A leucine on a strand of the bacterial protein F102 offers a binder two things at once: a greasy side chain to lean on and a backbone free to hydrogen bond. The binder here is a nanobody. Every structure and every effect on binding below comes from computation, not measurement.

The target sequence is: MMRDMDLIRLIVLKVDQNDPNGPIEGYTKDEIKYNCMQAIEMGLLKGKVLKDSRRSTPVPANVLLEDLTPAGHDFIDGIQSESNWHKVKDYLLAGGKQITIETIKAAIRALFGAS

The starting nanobody, numbered sequentially along its chain, is: QVQLVESGGGLVQAGGSLRLSCAVSGRTVSRLNLGWFRQAPGKEREFVAGIYGSDGSTYVADSAKGRFTISRDNAKNSVYLQMDSLKPEDTALYYCAAAWVLGGEHYTHPEEYLYWGQGTQVTVSS

The predicted pose of the binder on its target:
């Protein structure tokens, strides 16, 4: 199972809003759990990962969510809208860049930093 | 920042009733998985009942089925455990517990909960 930056953005948005509109459509429970764990490991969220010690699996048994970190707030700033998120992704892909926290921040500055 | 405060415990005769309350602050109850656990002296903490934020469904442990009901009041940001037909073996320290989980999992183990209250004592005499 691979990290999904589209899903990580949606997860961070749900935590930021503290009022999610239900489940994240188009993703399985395993995809959501895995990417919640990835968001915590990347320093975007505070929470607790409960590993499935009975199985060799990359998917955690559960992820207990707390809050955004300061880095999580910085991450979501500028890409809350779908339109801005698509612009950031298009910018990075056109430049041959991988989509990472660092490249997203750079893209936000390049696209929106004059504002 | 989530805080849980239990109340409503006390001494009651077998066959009686009590209603436990759990006041939640720092987050709305409709966004949390919430549960009641209990611990009798010399025993492990045991799941009693849960109410889950994702769909509002409830689960009650077999030992309490038909006797205990969990509910929540979103306006008061509180969760309740109505305990009827109490038995001496229900004597325990009762804890309210909470977690926020995306993905809709419904869990009954203490490790699945992040925030805990201090507990309220229920004592059922013969």
């Amino acid at each position: 199972m691979m990290r999904d930056m589209d899903l990580i953005r949606l997860i961070v948005l749900k935590v930021d809003q503290n009022d999610p509109n239900g489940p994240i459509e188009g993703y399985t429970k395993d995809e959501i759990k895995y990417n919640c764990m990835q968001a915590i490991e990347m320093g975007l969220l505070k929470g607790k990962v409960l590993k499935d010690s009975r199985r060799s699996t990359p998917v955690p048994a559960n992820v207990l969510l707390e809050d955004l970190t300061p880095a999580g707030h910085d991450f979501i700033d500028g890409i809350q809208s779908e339109s801005n998120w698509h612009k950031v992704k298009d910018y990075l892909l056109a430049g041959g860049k991988q989509i990472t926290i660092e490249t997203i921040k750079a893209a936000i500055r390049a696209l929106f930093g004059a504002s | 920042q989530v805080q849980l405060v239990e109340s409503g415990g006390g001494l009651v005769q077998a066959g009686g009733s009590l209603r436990l309350s759990c006041a939640v602050s720092g987050r709305t109850v409709s966004r949390l998985n919430l549960g009641w656990f209990r611990q009798a002296p010399g025993k492990e903490r045991e799941f009693v009942a849960g109410i889950y934020g994702s769909d509002g469904s409830t689960y009650v442990a077999d030992s309490a089925k038909g006797r205990f009901t969990i509910s929540r009041d979103n306006a008061k940001n509180s969760v309740y455990l109505q305990m009827d037909s109490l038995k001496p073996e229900d004597t325990a320290l009762y804890y309210c517990a909470a977690a926020w989980v995306l993905g809709g999992e419904h869990y009954t183990h203490p490790e699945e909960y992040l925030y805990w209250g201090q507990g309220t004592q229920v004592t059922v005499s013969s």

That leucine is target L65. In the nanobody's CDR3, W100 pairs with its backbone, while L102 lies between its side chain and the target's helical residues I11, K14 and C36. From CDR1, R27 bonds to the backbone of target E66, and R31 rests on the target loop at D19 and P20. Each mutant is built on, and compared with, the best design so far, called the template.

## Mutant 1: W100F and G103V

What happens when CDR3 trades tryptophan for a smaller ring (W100F) and glycine for valine (G103V)?

Predicted affinity rises, and this mutant becomes the template. F100 gives up target N18 and P20 but keeps V15 and L65, including the backbone bond. Where glycine only grazed the target helix, V103 sits against its K29, I32 and K33. Covering that isoleucine and the lysines' hydrocarbon stems plausibly helps, though neither change is tested alone.

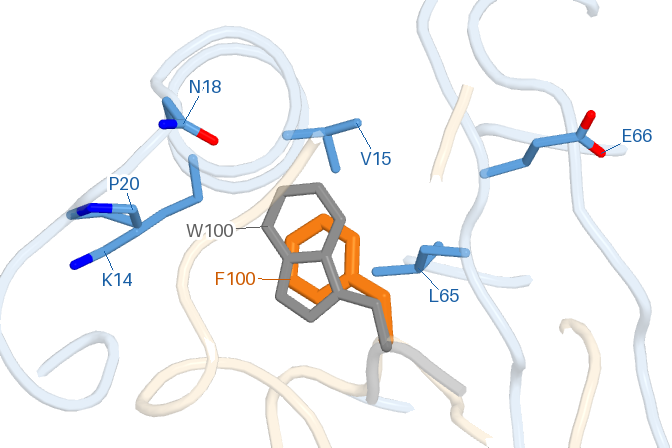
W100F near target V15, P20 and L65, with the old side chain gray, the new one orange and target residues blue. Only one of the repeated predictions is pictured each time, with dashes for its possible hydrogen bonds; the text counts only contacts that most of the models share.

## Mutant 2: N33S and L102I

How does N33S in CDR1 fare alongside L102I in CDR3?

The calculation strongly disfavors the pair. Residue 102 leaves the pocket formed by target I11, K14, I32, C36 and L65 for N62 and L64, and F100 loses target V15. Binder position 33 has no stable contact before or after, so any effect there is probably indirect. Either change could underlie the shift.

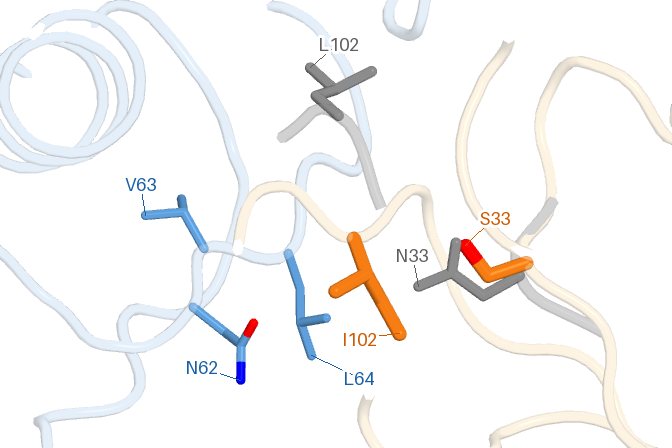
L102I and N33S with target N62, V63 and L64, the old binder overlaid on the new pose.

## Mutant 3: R31S and V101T

What do two small hydroxyl side chains, R31S and V101T, do?

Predicted affinity holds about level, and the template stays. S31 still meets target P20, and T101, shaped much like valine, still meets target L64. Binder E105 gains a salt bridge to target K29, while L102 loses target I32.

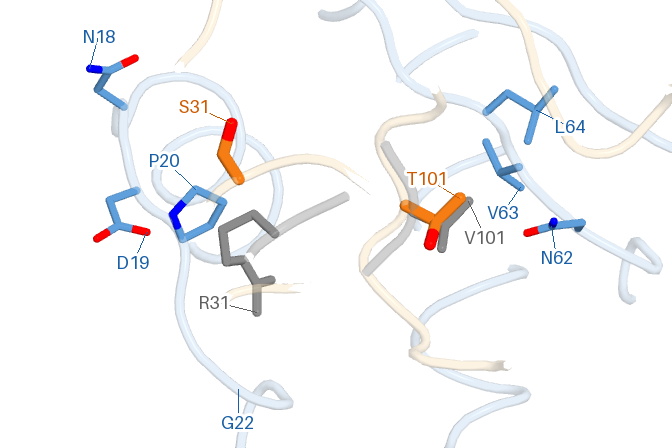
R31S and V101T near target P20 and L64.

## Mutant 4: R31S and L102I

What if R31S is paired with L102I?

The calculation is roughly indifferent, so neither is kept. S31 swaps target P20 for a hydrogen bond to N18. I102 stays in the pocket, exchanging target C36 for I24. Isoleucine can evidently fit, which suggests that mutant 2 suffers from N33S or from the combination.

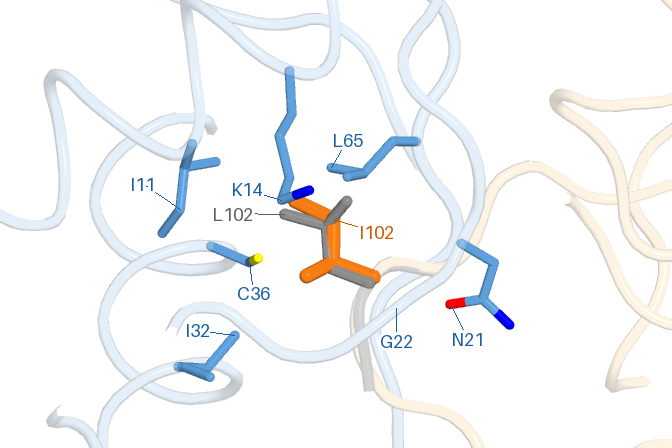
L102I among target I11, K14, I32, C36 and L65.

## Mutant 5: V101A and Y107W

How does CDR3 respond to shrinking one side chain (V101A) and enlarging another (Y107W)?

Predicted affinity falls. V101 rested on target L64 and Y107 on target N62, but their replacements only skim that strand. Binder E112 also loses its hydrogen bond to target N62, although V103 gains one through its backbone. Looser packing along the strand is a likely cost.

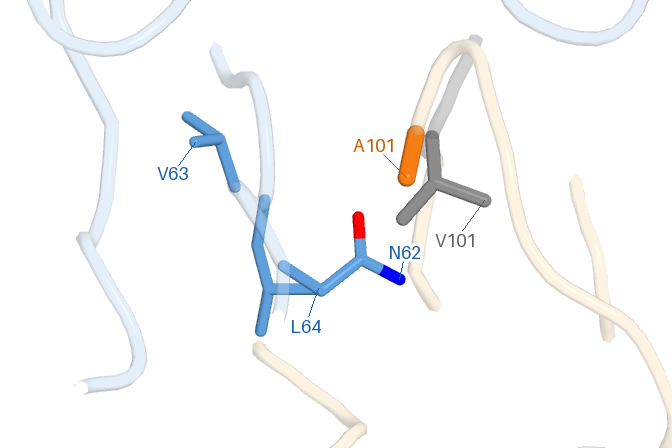
V101A beside target N62, V63 and L64.

## Mutant 6: R27L and Y115R

What follows when R27L removes an arginine from CDR1 and Y115R adds one to CDR3?

The mutant is heavily disfavored by the calculation. R115 forms a salt bridge with target E66, which tyrosine hardly reached. However, L27, now against target N18, cannot make arginine's hydrogen bonds to the backbone of target V15 and E66, and L114 slips off E66. These losses seem to outweigh the new charge pair.

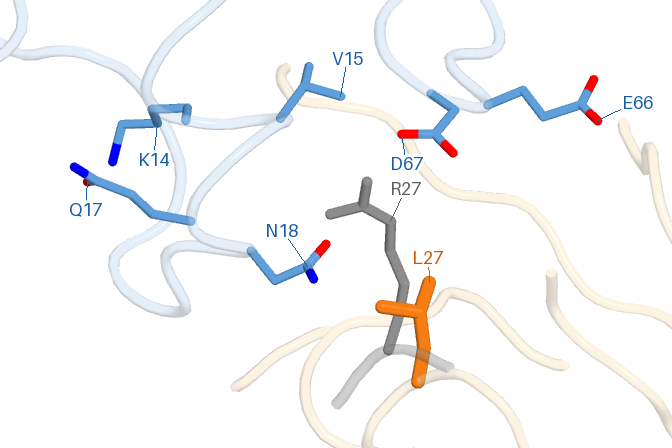
R27L near target V15, N18 and E66.

## Mutant 7: A99S and E111R

What comes of A99S together with the charge reversal E111R?

There is little change in predicted affinity, and the template stands. Both CDR3 positions stay at the fringe of the interface near target L64, probably too loosely engaged for their chemistry to matter much.

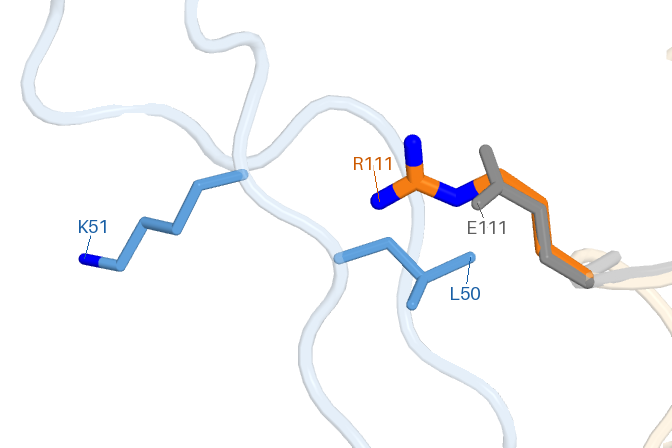
E111R near target L50 and K51.

## Mutant 8: L114Y and Y115D

How do L114Y and Y115D, at the end of CDR3, affect binding?

Predicted affinity drops. Y114 keeps leucine's contacts with target L64 and E66, adding K48 and a hydrogen bond to E66, while D115 loses tyrosine's faint touch on the target. The contacts do not explain the drop, though an aspartate near target E66 might be repelled.

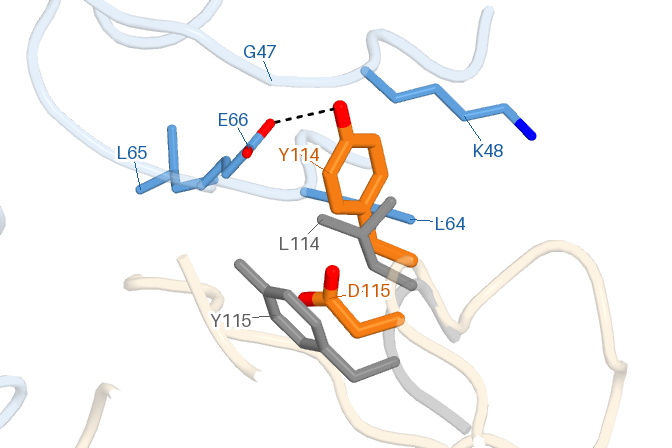
L114Y and Y115D beside target K48, L64 and E66.

## Mutant 9: L102W and V103Y

What happens with two aromatic residues facing the target helices, L102W and V103Y?

Predicted affinity falls sharply. The nanobody can no longer be placed reliably, so no new contacts can be read. In the template, L102 occupies the pocket and V103 lies against target K29, I32 and K33, and large rings may not fit there.

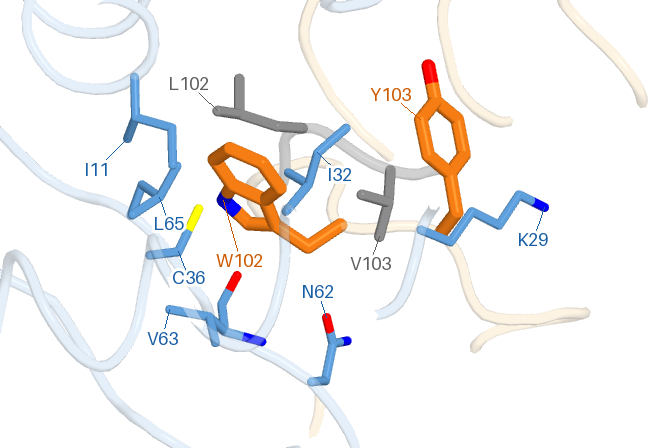
L102W and V103Y overlaid on the earlier pose, near target I11, I32, C36 and L65.

## Mutant 10: L102F and V103I

And what of a smaller step up in size, L102F with V103I?

This too is strongly disfavored by the calculation, again without a trustworthy binding mode. Both residues remain hydrophobic, so size or shape is the likelier problem, though it cannot be pinned on either position.

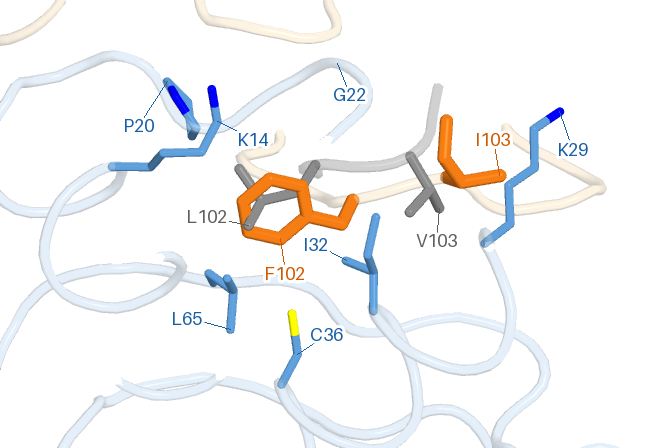
L102F and V103I with target K14, K29, I32 and L65.

## Mutant 11: R27N and L102T

How do the shorter, polar side chains of R27N and L102T fare?

Predicted affinity plunges, and the nanobody's placement is uncertain. Asparagine probably lacks the reach for arginine's bonds to target V15 and E66, and threonine would bring a hydroxyl and less bulk to leucine's greasy pocket. Either could be responsible.

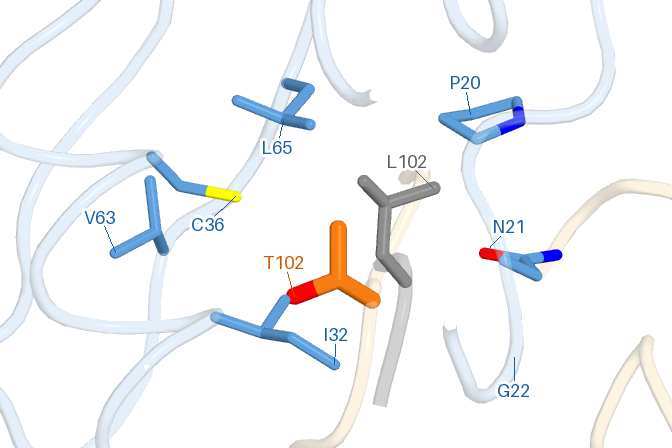
L102T with target I32, C36 and L65.

## Mutant 12: R31S and Y107Q

What does R31S do in company with Y107Q?

The calculation favors this mutant, which becomes the template. S31 keeps target P20, while Q107 gives up tyrosine's contact with target N62. Binder E112 trades its bond to N62 for contact with target L50, and L102 loses target K14. R31S appears in two neutral mutants, which hints at Y107Q or the pairing, but the contacts offer no clear reason for the gain.

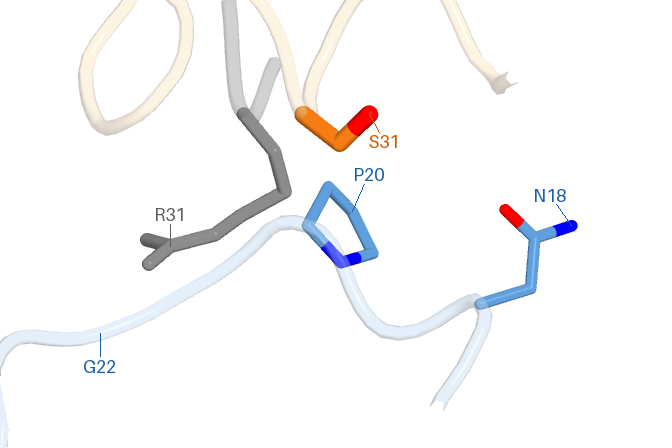
R31S near target N18, P20 and G22.

## Mutant 13: S54F and G104N

What results from S54F in CDR2 and G104N in CDR3?

Predicted affinity rises, and both changes join the template. Serine scarcely reached target P20, whereas F54 lies along target N21, G22 and P23, where glycine and proline offer a good surface for a ring. The backbone of N104 bonds to target K29, which G104 only brushed, and L102 regains target K14. Both changes may contribute.

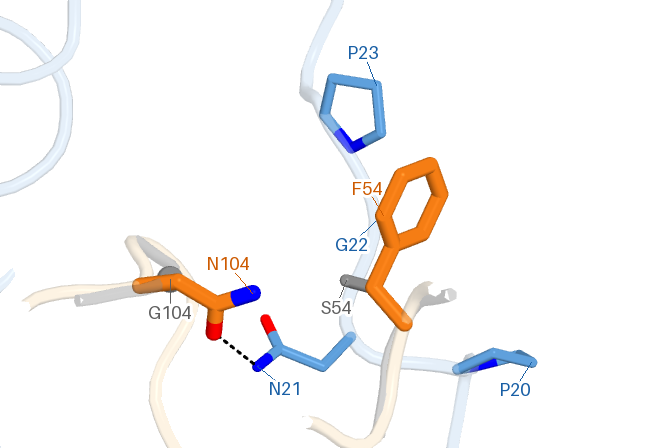
S54F and G104N, with target P20, N21, G22 and P23.

## Mutant 14: F54K and V101D

What is the effect of introducing charges through F54K and V101D?

The pair is disfavored by the calculation. K54 hydrogen bonds to target N21 but gives up the ring's packing along the loop. D101 keeps target N62 and loses L64, and V103 loses its backbone bond to N62. Charged groups probably gain too little here to repay shedding their water.

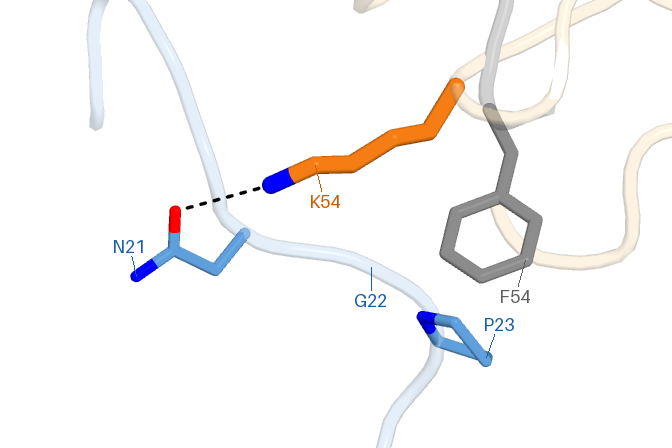
F54K beside target N21, G22 and P23.

## Mutant 15: F54L and Y113F

How do F54L in CDR2 and Y113F in CDR3 compare with the template?

Predicted affinity is essentially unchanged, and the template is retained. L54 only grazes target G22, and position 113 stays marginal to target L64. Losing the ring's contacts costs surprisingly little, which cautions against crediting F54 alone for mutant 13.

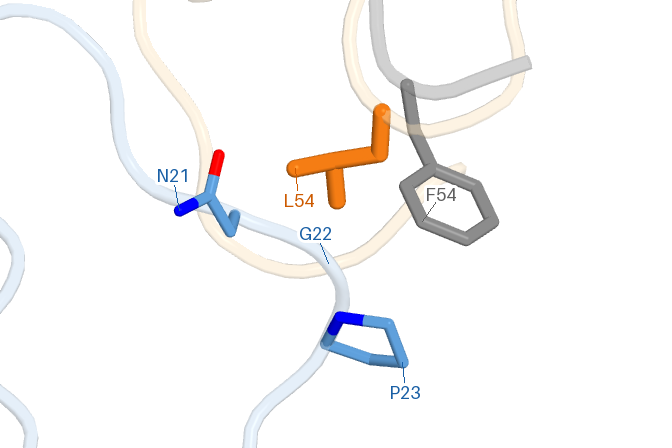
F54L beside target N21, G22 and P23.

## What F102 wants from a binder

The best design is mutant 13, carrying R31S, S54F, W100F, G103V, G104N and Y107Q. The calculation favors it far above the start and models its interface with confidence.

Its sequence is: QVQLVESGGGLVQAGGSLRLSCAVSGRTVSSLNLGWFRQAPGKEREFVAGIYGFDGSTYVADSAKGRFTISRDNAKNSVYLQMDSLKPEDTALYYCAAAFVLVNEHQTHPEEYLYWGQGTQVTVSS

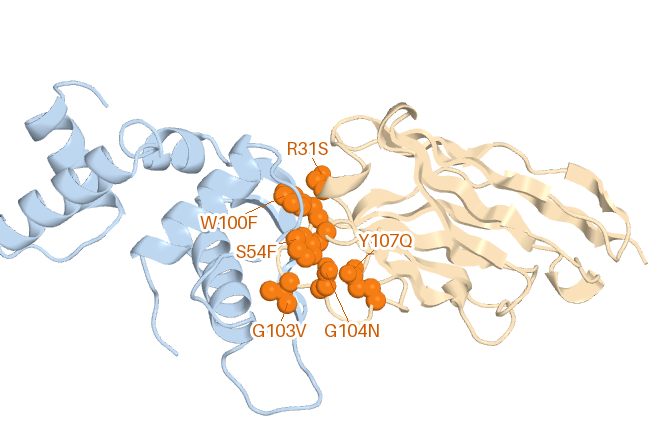
The final complex, with the target pale blue, the binder pale orange and side chains that differ from the start as orange spheres.

The predictions favor a closely fitted hydrophobic stretch in CDR3: phenylalanine at 100, paired with the backbone of target L65, valine or similarly shaped threonine at 101, leucine or possibly isoleucine in the pocket at 102, and valine at 103 against the helix. Around this core, they favor R27 and N104 bonding to the target backbone, a nonpolar residue at 54 and leucine at 114, with serine at 31 and glutamine at 107 on the margins.

Since the changes come in pairs, the warnings are tentative. The disfavored mutants put aromatic or polar residues at 102, more bulk at 103, alanine or aspartate at 101, lysine at 54, serine at 33 or a charge at 115, or they remove R27. A new hydrogen bond or salt bridge is, by itself, no reason to expect tighter binding.